Researcher: The target is an RNA-binding S4 domain-containing protein from the Terrabacteria group, possibly just one domain of it: MNDESQTIKLDQFLKWAGVVSTGGQAKLLIQTGEIKVNGATETRRGRKLLVGDCVMVQGETYRVELQ

The starting design is an antibody Fv: VH: QVQLVQSGAEVKKPGSSVKVSCEASGVTFYNYIYSWVRQAPGQGLEWMGGIAPLANVRNYAQKFQGRVTITADGLTSTVYMELSRLRSEDTAVYFCARDVYDDDDSGEAFSIWGQGTMVTVSA VL: DIQMTQSPSSLSASVGDRVTITCRASQSISSELNWYQQKPGKAPSLLIFSASKLASGVPSRFSGSGSGTDFTLTISSLQPEDFATYYCQQDDSLPLTFGQGTKVEIK

The two are predicted to dock like this:
Amino acid sequence: MNDESQTIKLDQFLKWAGVVSTGGQAKLLIQTGEIKVNGATETRRGRKLLVGDCVMVQGETYRVELQ
Amino acid sequence: QVQLVQSGAEVKKPGSSVKVSCEASGVTFYNYIYSWVRQAPGQGLEWMGGIAPLANVRNYAQKFQGRVTITADGLTSTVYMELSRLRSEDTAVYFCARDVYDDDDSGEAFSIWGQGTMVTVSA
Amino acid sequence: DIQMTQSPSSLSASVGDRVTITCRASQSISSELNWYQQKPGKAPSLLIFSASKLASGVPSRFSGSGSGTDFTLTISSLQPEDFATYYCQQDDSLPLTFGQGTKVEIK
């Protein structure tokens, strides 16, 4: 496998991008199954997101992008 | 060995700017949140802001909003902090820090710190 | 912003003592609380994250507990190398904020 994968953790993405206000809010949404990553429900806060991944939160889609 | 190596000490005049660098070695640069934390002489730790390079997102403490700019260069694995309109109360040691990657619950717990850069602002 | 208040601001203790430092958040931060140790002239080092998880290489005499607004760092048997300043830091909300520090001095 390629060791050069570059990722950000799902809960950090949500918080740093301003999708959620707090880590506790991120944890709640993720663990109750309210978050989809690339169309699939994700329940791990530490899910590793790659560039181009799409995170859906309550009908809104957020894409992981490099500058 | 993972290291964050910062640029050297600076002496600055009031009203000028300083740019401190923080080079990450032995790591996958984009996997981490990087922050800048300063400590004035004899004082505690103060978070200034940080960057999530992979998502190209920056956040700053309100106190520094408008004076601080944090940037990242993935080609050199380096994070920068620039503080403008310097005042004598900006005299401090400036640290860069990197979070824990491999724990689901770690958030912004900073496991690796740079050695610190002393910035002295005096007339 | 979430204000973090540590208690006490300083304490004197002897080698072998049990030392307890508290940290109070101005609002609930669930378990999003980290502890650092800092020695003079050095960068901080991570001791505890997620309120109670020991960072790699940290001796088991260090422990953390608490949730919500009240958190505790405990050193079960103080060693000579533990004389330092300790900081709590919340990572529930941005901006990240630190407590004011607790200096542990030799008696």

Where does it sit?

Modeller: Over a helix carrying the target's Q12, K15 and W16, and the loops around it. VH CDR-H1 and CDR-H2 lie against target Q6 to I8 and V64 to Q67, while the acidic CDR-H3 faces K9 and R45. VL reaches K15, W16, T22 to G24 and R45. Numbering is sequential along each chain; antibody residues carry VH or VL, and unlabelled ones are the target's. All structures and outcomes here are predictions, and real binding may differ.

Researcher: What does D to H at VH position 99, in CDR-H3, do?

Modeller: VH D99 hydrogen-bonds to Q12. With histidine, the variant is less likely to bind, by the model. No reliable placement emerges, so I can only infer that a small carboxylate suits Q12 better than a ring does.

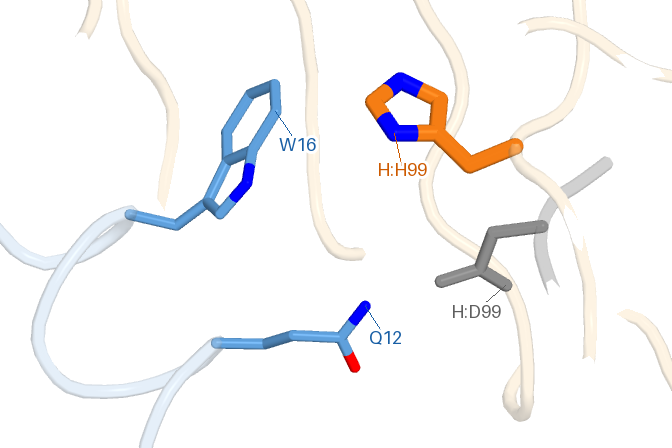
The VH D to H mutation at position 99 beside Q12 and W16, with the old side chain gray, the new one orange and target residues blue. In every panel, a dashed line is a polar contact in that particular model; the description keeps to bonds found in a majority of the models.

Researcher: And A to V at VH position 55, in CDR-H2?

Modeller: The alanine rests against F13. The modelled interface improves, and this variant becomes the baseline. Valine keeps F13 and adds a backbone hydrogen bond to Q67, though VH L54 loses V64 and L66, and VH V57 loses A17. The larger nonpolar group probably fills the space beside F13 better.

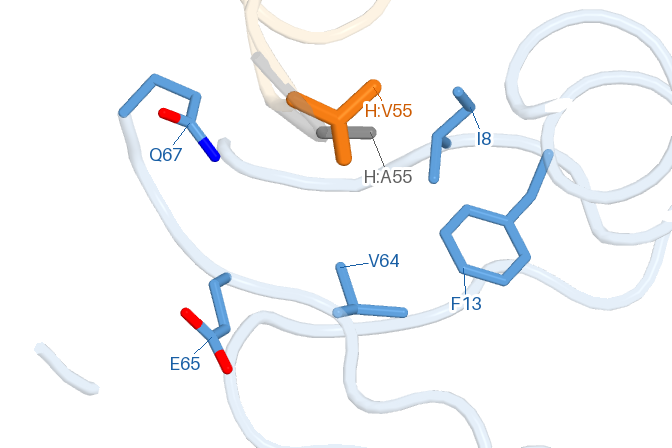
VH A to V at position 55, with I8, F13, V64, E65 and Q67.

Researcher: What about Y to W at VH position 101?

Modeller: This CDR-H3 tyrosine hydrogen-bonds to T7 and lies against K48. The mutation is predicted to impair binding. Tryptophan keeps K48 but drops the T7 bond, and VH D104 leaves G46. VH D103 gains a salt bridge to K48 and VH S106 a bond to D11, but these apparently cannot make up for losing the hydroxyl.

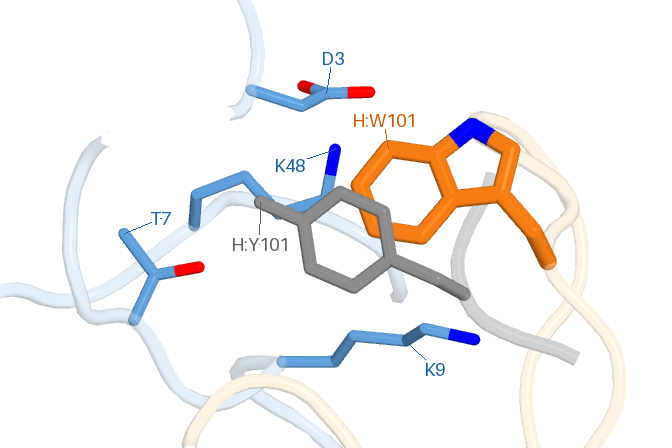
VH Y to W at position 101, with T7, K9 and K48.

Researcher: Suppose I goes to G at VH position 33, in CDR-H1?

Modeller: The isoleucine packs against Q12 and W16. Glycine is predicted to be severely damaging. The model cannot place this variant with confidence, but removing the side chain would presumably leave a hollow beside the W16 ring.

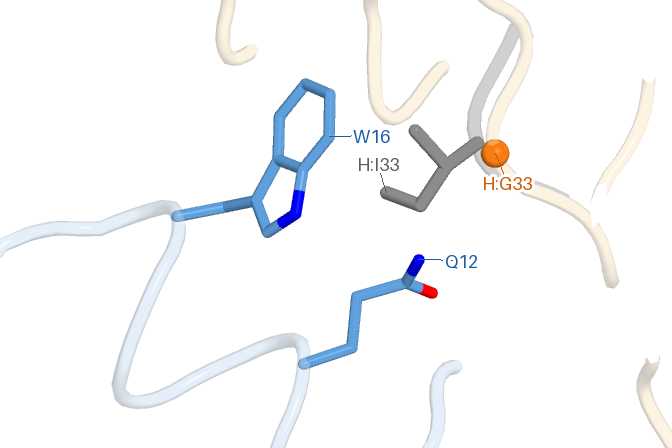
VH I to G at position 33, with Q12 and W16.

Researcher: How does Y to M at VH position 30 fare?

Modeller: The tyrosine, also in CDR-H1, leans on Q6. Methionine is predicted to be tolerated, with no real gain, so the baseline stands. It leans on Q6 too, suggesting that the ring is dispensable. Elsewhere, VH A52 takes up contact with W16 as VH N59 lets go.

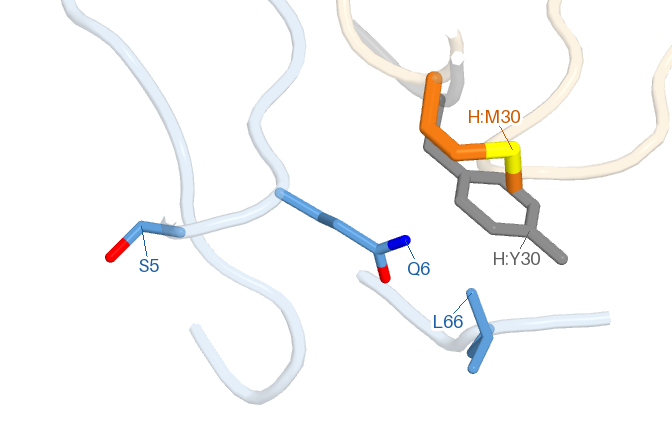
VH Y to M at position 30, with S5, Q6 and L66.

Researcher: And Y to R at that same VH position 30?

Modeller: Again the contact at stake is with Q6. The modelled interaction stays about as strong, and the tyrosine remains. Arginine only grazes Q6, T7 and L66, so this side chain seems to contribute little.

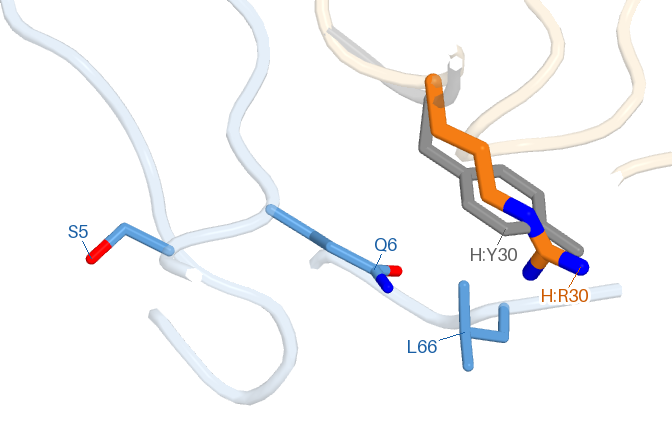
VH Y to R at position 30, with S5, Q6 and L66.

Researcher: What happens with N to R at VH position 59?

Modeller: This CDR-H2 asparagine touches W16 and hydrogen-bonds to its backbone. The variant is about as likely to bind, by the model, and is not kept. Arginine reproduces both contacts, which may explain the tie, although VH E108 loses its bond to Q12.

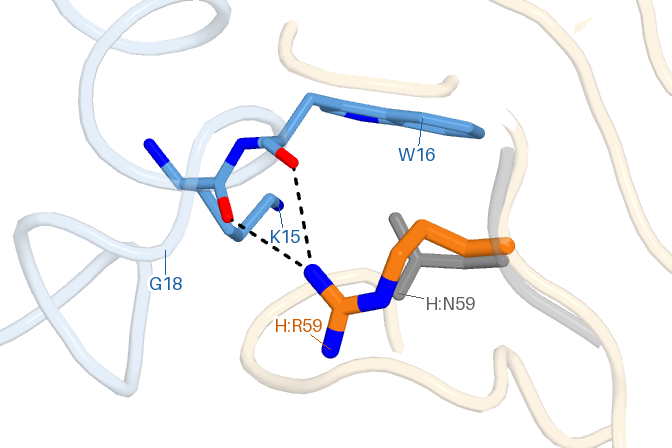
VH N to R at position 59, with K15, W16 and G18.

Researcher: What about N to S at VH position 31, in CDR-H1?

Modeller: In the baseline, the asparagine touches S5 and hydrogen-bonds to the backbone of S5, Q6 and T7. The mutation is predicted to be advantageous and joins the baseline. Serine keeps the T7 backbone bond and bonds to Q6 itself, while the backbone of VH Y30 gains a bond to Q6. A smaller polar residue may let the loop settle closer.

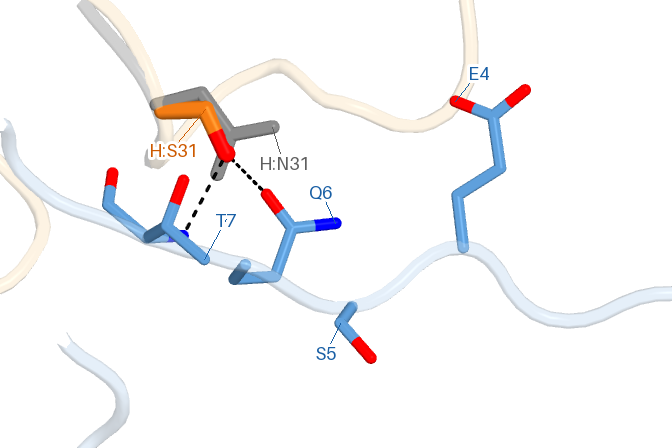
VH N to S at position 31, with E4, S5, Q6 and T7.

Researcher: Take two VH mutations together: S to T at position 31 and N to D at position 56.

Modeller: The serine bonds to Q6 and the T7 backbone, and the CDR-H2 asparagine rests on Q67. The modelled interaction gets weaker. Threonine bonds to the backbone of S5 and T7, the aspartate scarcely reaches Q67, and VH Y30 loses its Q6 bond. Losing the hold on Q6 is a plausible cause, but this variant cannot separate the mutations.

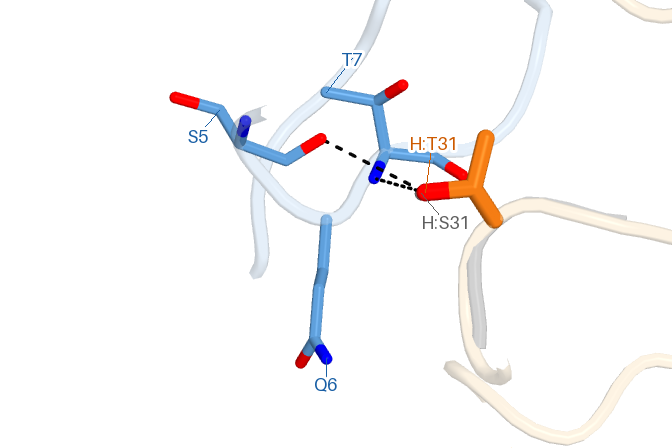
VH S to T at position 31, with S5, Q6 and T7.

Researcher: And V to A at VH position 55 with Y to D at VH position 101?

Modeller: The valine sits against F13, while the tyrosine bonds to T7 and touches K48. The modelled interface deteriorates sharply. Alanine merely brushes I8 and E65. Aspartate forms a salt bridge with K48, but the T7 bond goes, VH D103 loses K9, and VH D104 loses R44 and G46. Undoing the valine gain and disturbing an already acidic loop may both contribute.

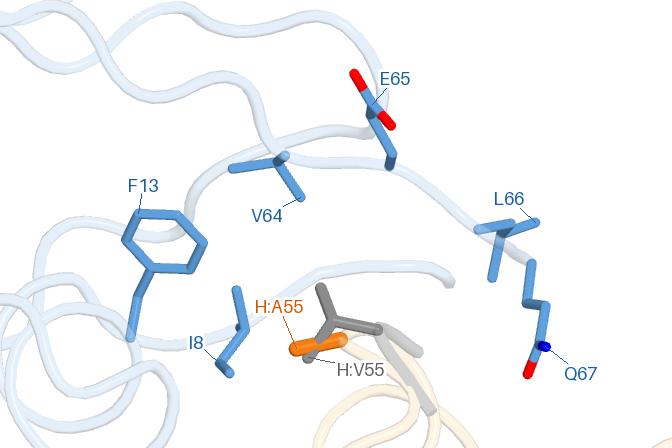
VH V to A at position 55, with I8, F13 and V64 to Q67.

Researcher: What does L to W at VH position 54 do?

Modeller: This CDR-H2 leucine nestles among Q6, T7, I8 and V51. The variant is far less likely to bind, by the model. Tryptophan keeps those partners and adds L50, V64 and L66, yet VH Y30 loses its Q6 bond. The ring may be too large for the space, so that its extra contacts reflect crowding.

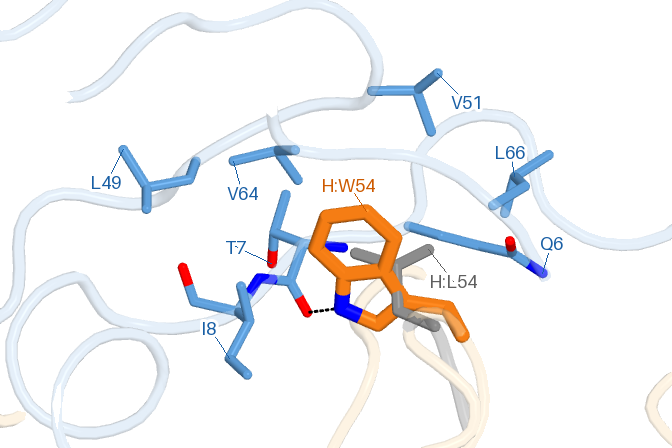
VH L to W at position 54, with Q6, T7, I8, V51, V64 and L66.

Researcher: How about V to I at VH position 57 with S to K at VL position 93?

Modeller: The CDR-H2 valine touches W16, and the CDR-L3 serine just skims S21 and T22. The pair is predicted to improve binding, and both enter the baseline. Isoleucine spans W16, A17 and Q67, and lysine lies against T22. VH V55 also gains V64 and E65, and VL D92 a bond to the G23 backbone. Longer side chains probably close gaps, though neither can be credited alone.

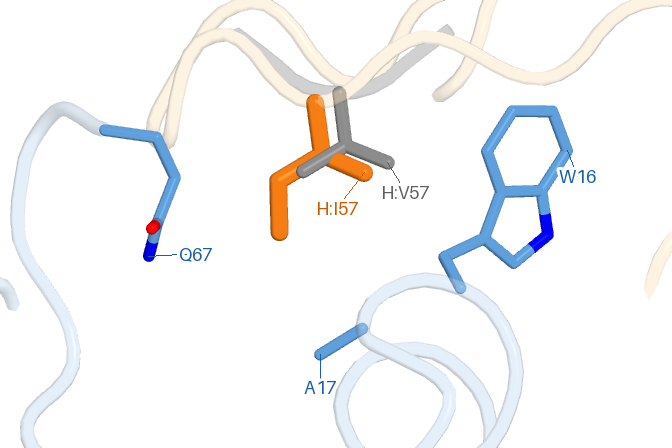
VH V to I at position 57, with W16, A17 and Q67.

Researcher: And S to T at VH position 106?

Modeller: This CDR-H3 serine hydrogen-bonds to K9. Predicted binding is essentially unchanged, so serine stays. Threonine keeps the bond and adds one through its backbone, suggesting that either hydroxyl serves.

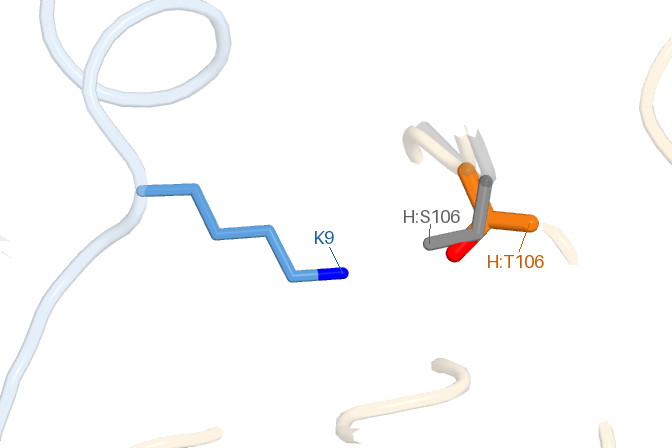
VH S to T at position 106, with K9.

Researcher: What about G to A at VH position 107 with D to N at VL position 92?

Modeller: The CDR-H3 glycine bonds to Q12 through its backbone. The CDR-L3 aspartate touches T22, pairs backbone to backbone with G23, and bonds its side chain to the backbone of G23 and G24. Together the mutations are predicted to be damaging. Alanine preserves the Q12 bond, but asparagine retains only the backbone pairing. G23 and G24 begin a helix, where free backbone NH groups favor a carboxylate. That is a likely reason, though a cost from alanine cannot be excluded.

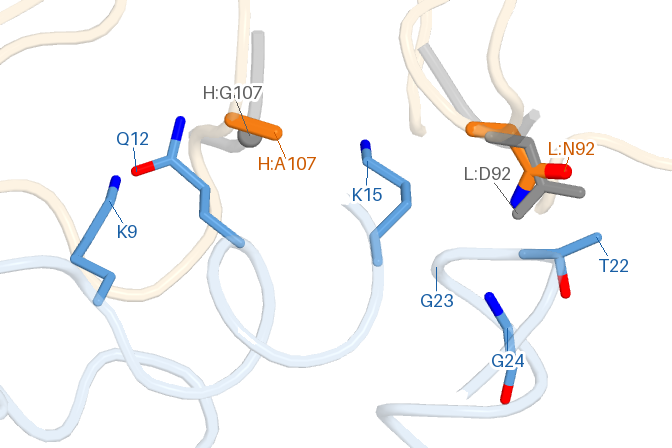
VL D to N at position 92 and VH G to A at position 107, with K9, Q12, K15, T22, G23 and G24.

Researcher: What does N to D at VH position 56 do alone?

Modeller: In this baseline the asparagine only brushes L66 and Q67. The modelled interface holds about level, and the mutation is not adopted. Aspartate is equally detached, which probably explains why, although VH S31 loses a bond to Q6.

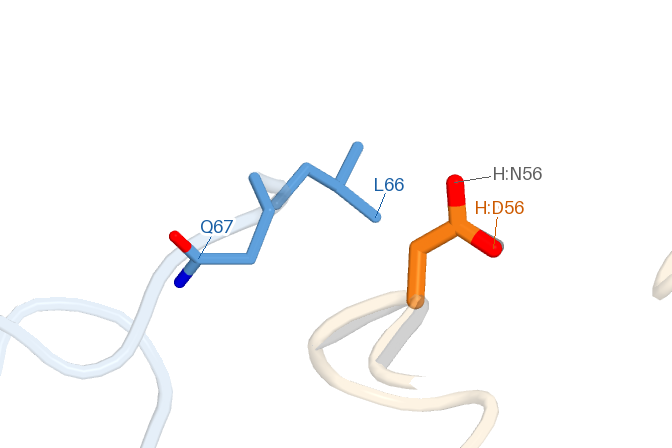
VH N to D at position 56, with L66 and Q67.

Researcher: And I to E at VH position 33?

Modeller: The isoleucine now packs against W16. The modelled interaction gets much weaker. Glutamate touches Q12 and W16 and even hydrogen-bonds to W16, but VH Y30 and VH S31 lose bonds to Q6, and VH V55 leaves V64. Burying a charge is probably costly. Together with the glycine result, this suggests that the position needs nonpolar bulk.

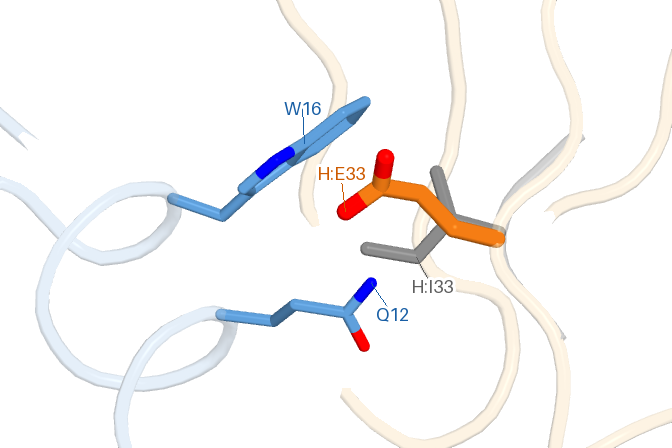
VH I to E at position 33, with Q12 and W16.

Researcher: What about S to T at VH position 31 alone?

Modeller: The serine bonds to Q6 through both backbone and side chain, and to the T7 backbone. The mutation is predicted to impair binding. Threonine bonds to the E4 backbone instead, and VH Y30 loses its Q6 bond. The added methyl probably prevents a close approach. Since aspartate at VH position 56 is neutral, threonine is also the likelier cause in their joint variant.

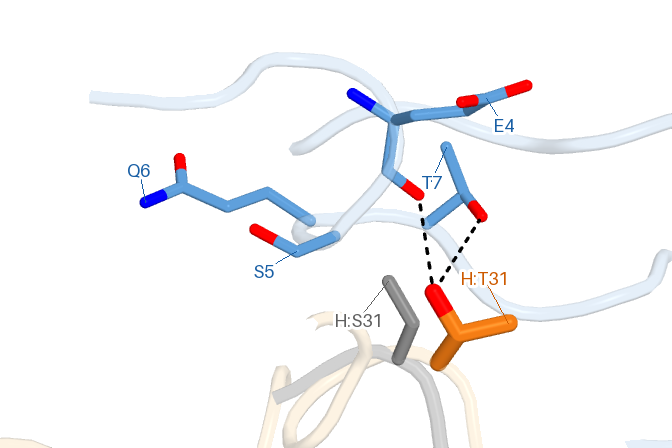
VH S to T at position 31, with E4, S5, Q6 and T7.

Researcher: Which design comes out best overall?

Modeller: The baseline with VH S31, VH V55, VH I57 and VL K93. It has a confidently predicted interface and is far more likely to bind than the start, by the model: VH: QVQLVQSGAEVKKPGSSVKVSCEASGVTFYSYIYSWVRQAPGQGLEWMGGIAPLVNIRNYAQKFQGRVTITADGLTSTVYMELSRLRSEDTAVYFCARDVYDDDDSGEAFSIWGQGTMVTVSA VL: DIQMTQSPSSLSASVGDRVTITCRASQSISSELNWYQQKPGKAPSLLIFSASKLASGVPSRFSGSGSGTDFTLTISSLQPEDFATYYCQQDDKLPLTFGQGTKVEIK

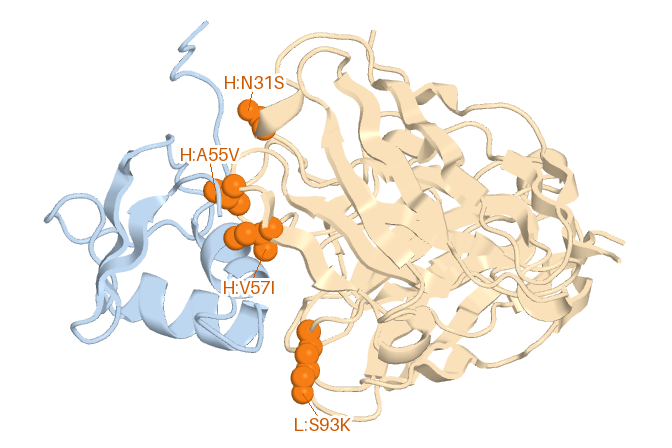
The final complex, with the target pale blue, the binder pale orange and side chains that differ from the start as orange spheres.

Researcher: So what does this target want from a binder?

Modeller: The predictions favor medium-sized nonpolar side chains around W16 and the neighboring hydrophobic patch: VH I33 on W16, VH L54 among I8 and V51, and VH V55 by V64. VH I57 and VL K93 are favored as a pair.

For polar contacts, they favor a small serine at VH position 31 against Q6 and T7, aspartate at VH position 99 for Q12, and probably aspartate at VL position 92 for the G23 and G24 backbone. Tyrosine fares best of the residues tried at VH position 101, although in the final model it bonds only through its backbone, to K9. Acidic CDR-H3 residues and VL E32 meet K15, R44, R45 and K48, but those salt bridges are not tested directly. VH positions 30, 56, 59 and 106 accept the alternatives tried.

The predictions argue against glycine or a negative charge at VH position 33, tryptophan at VH position 54 or 101, histidine at VH position 99 and threonine at VH position 31. Added contacts often bring no predicted gain when existing ones, especially the bonds to Q6, are lost.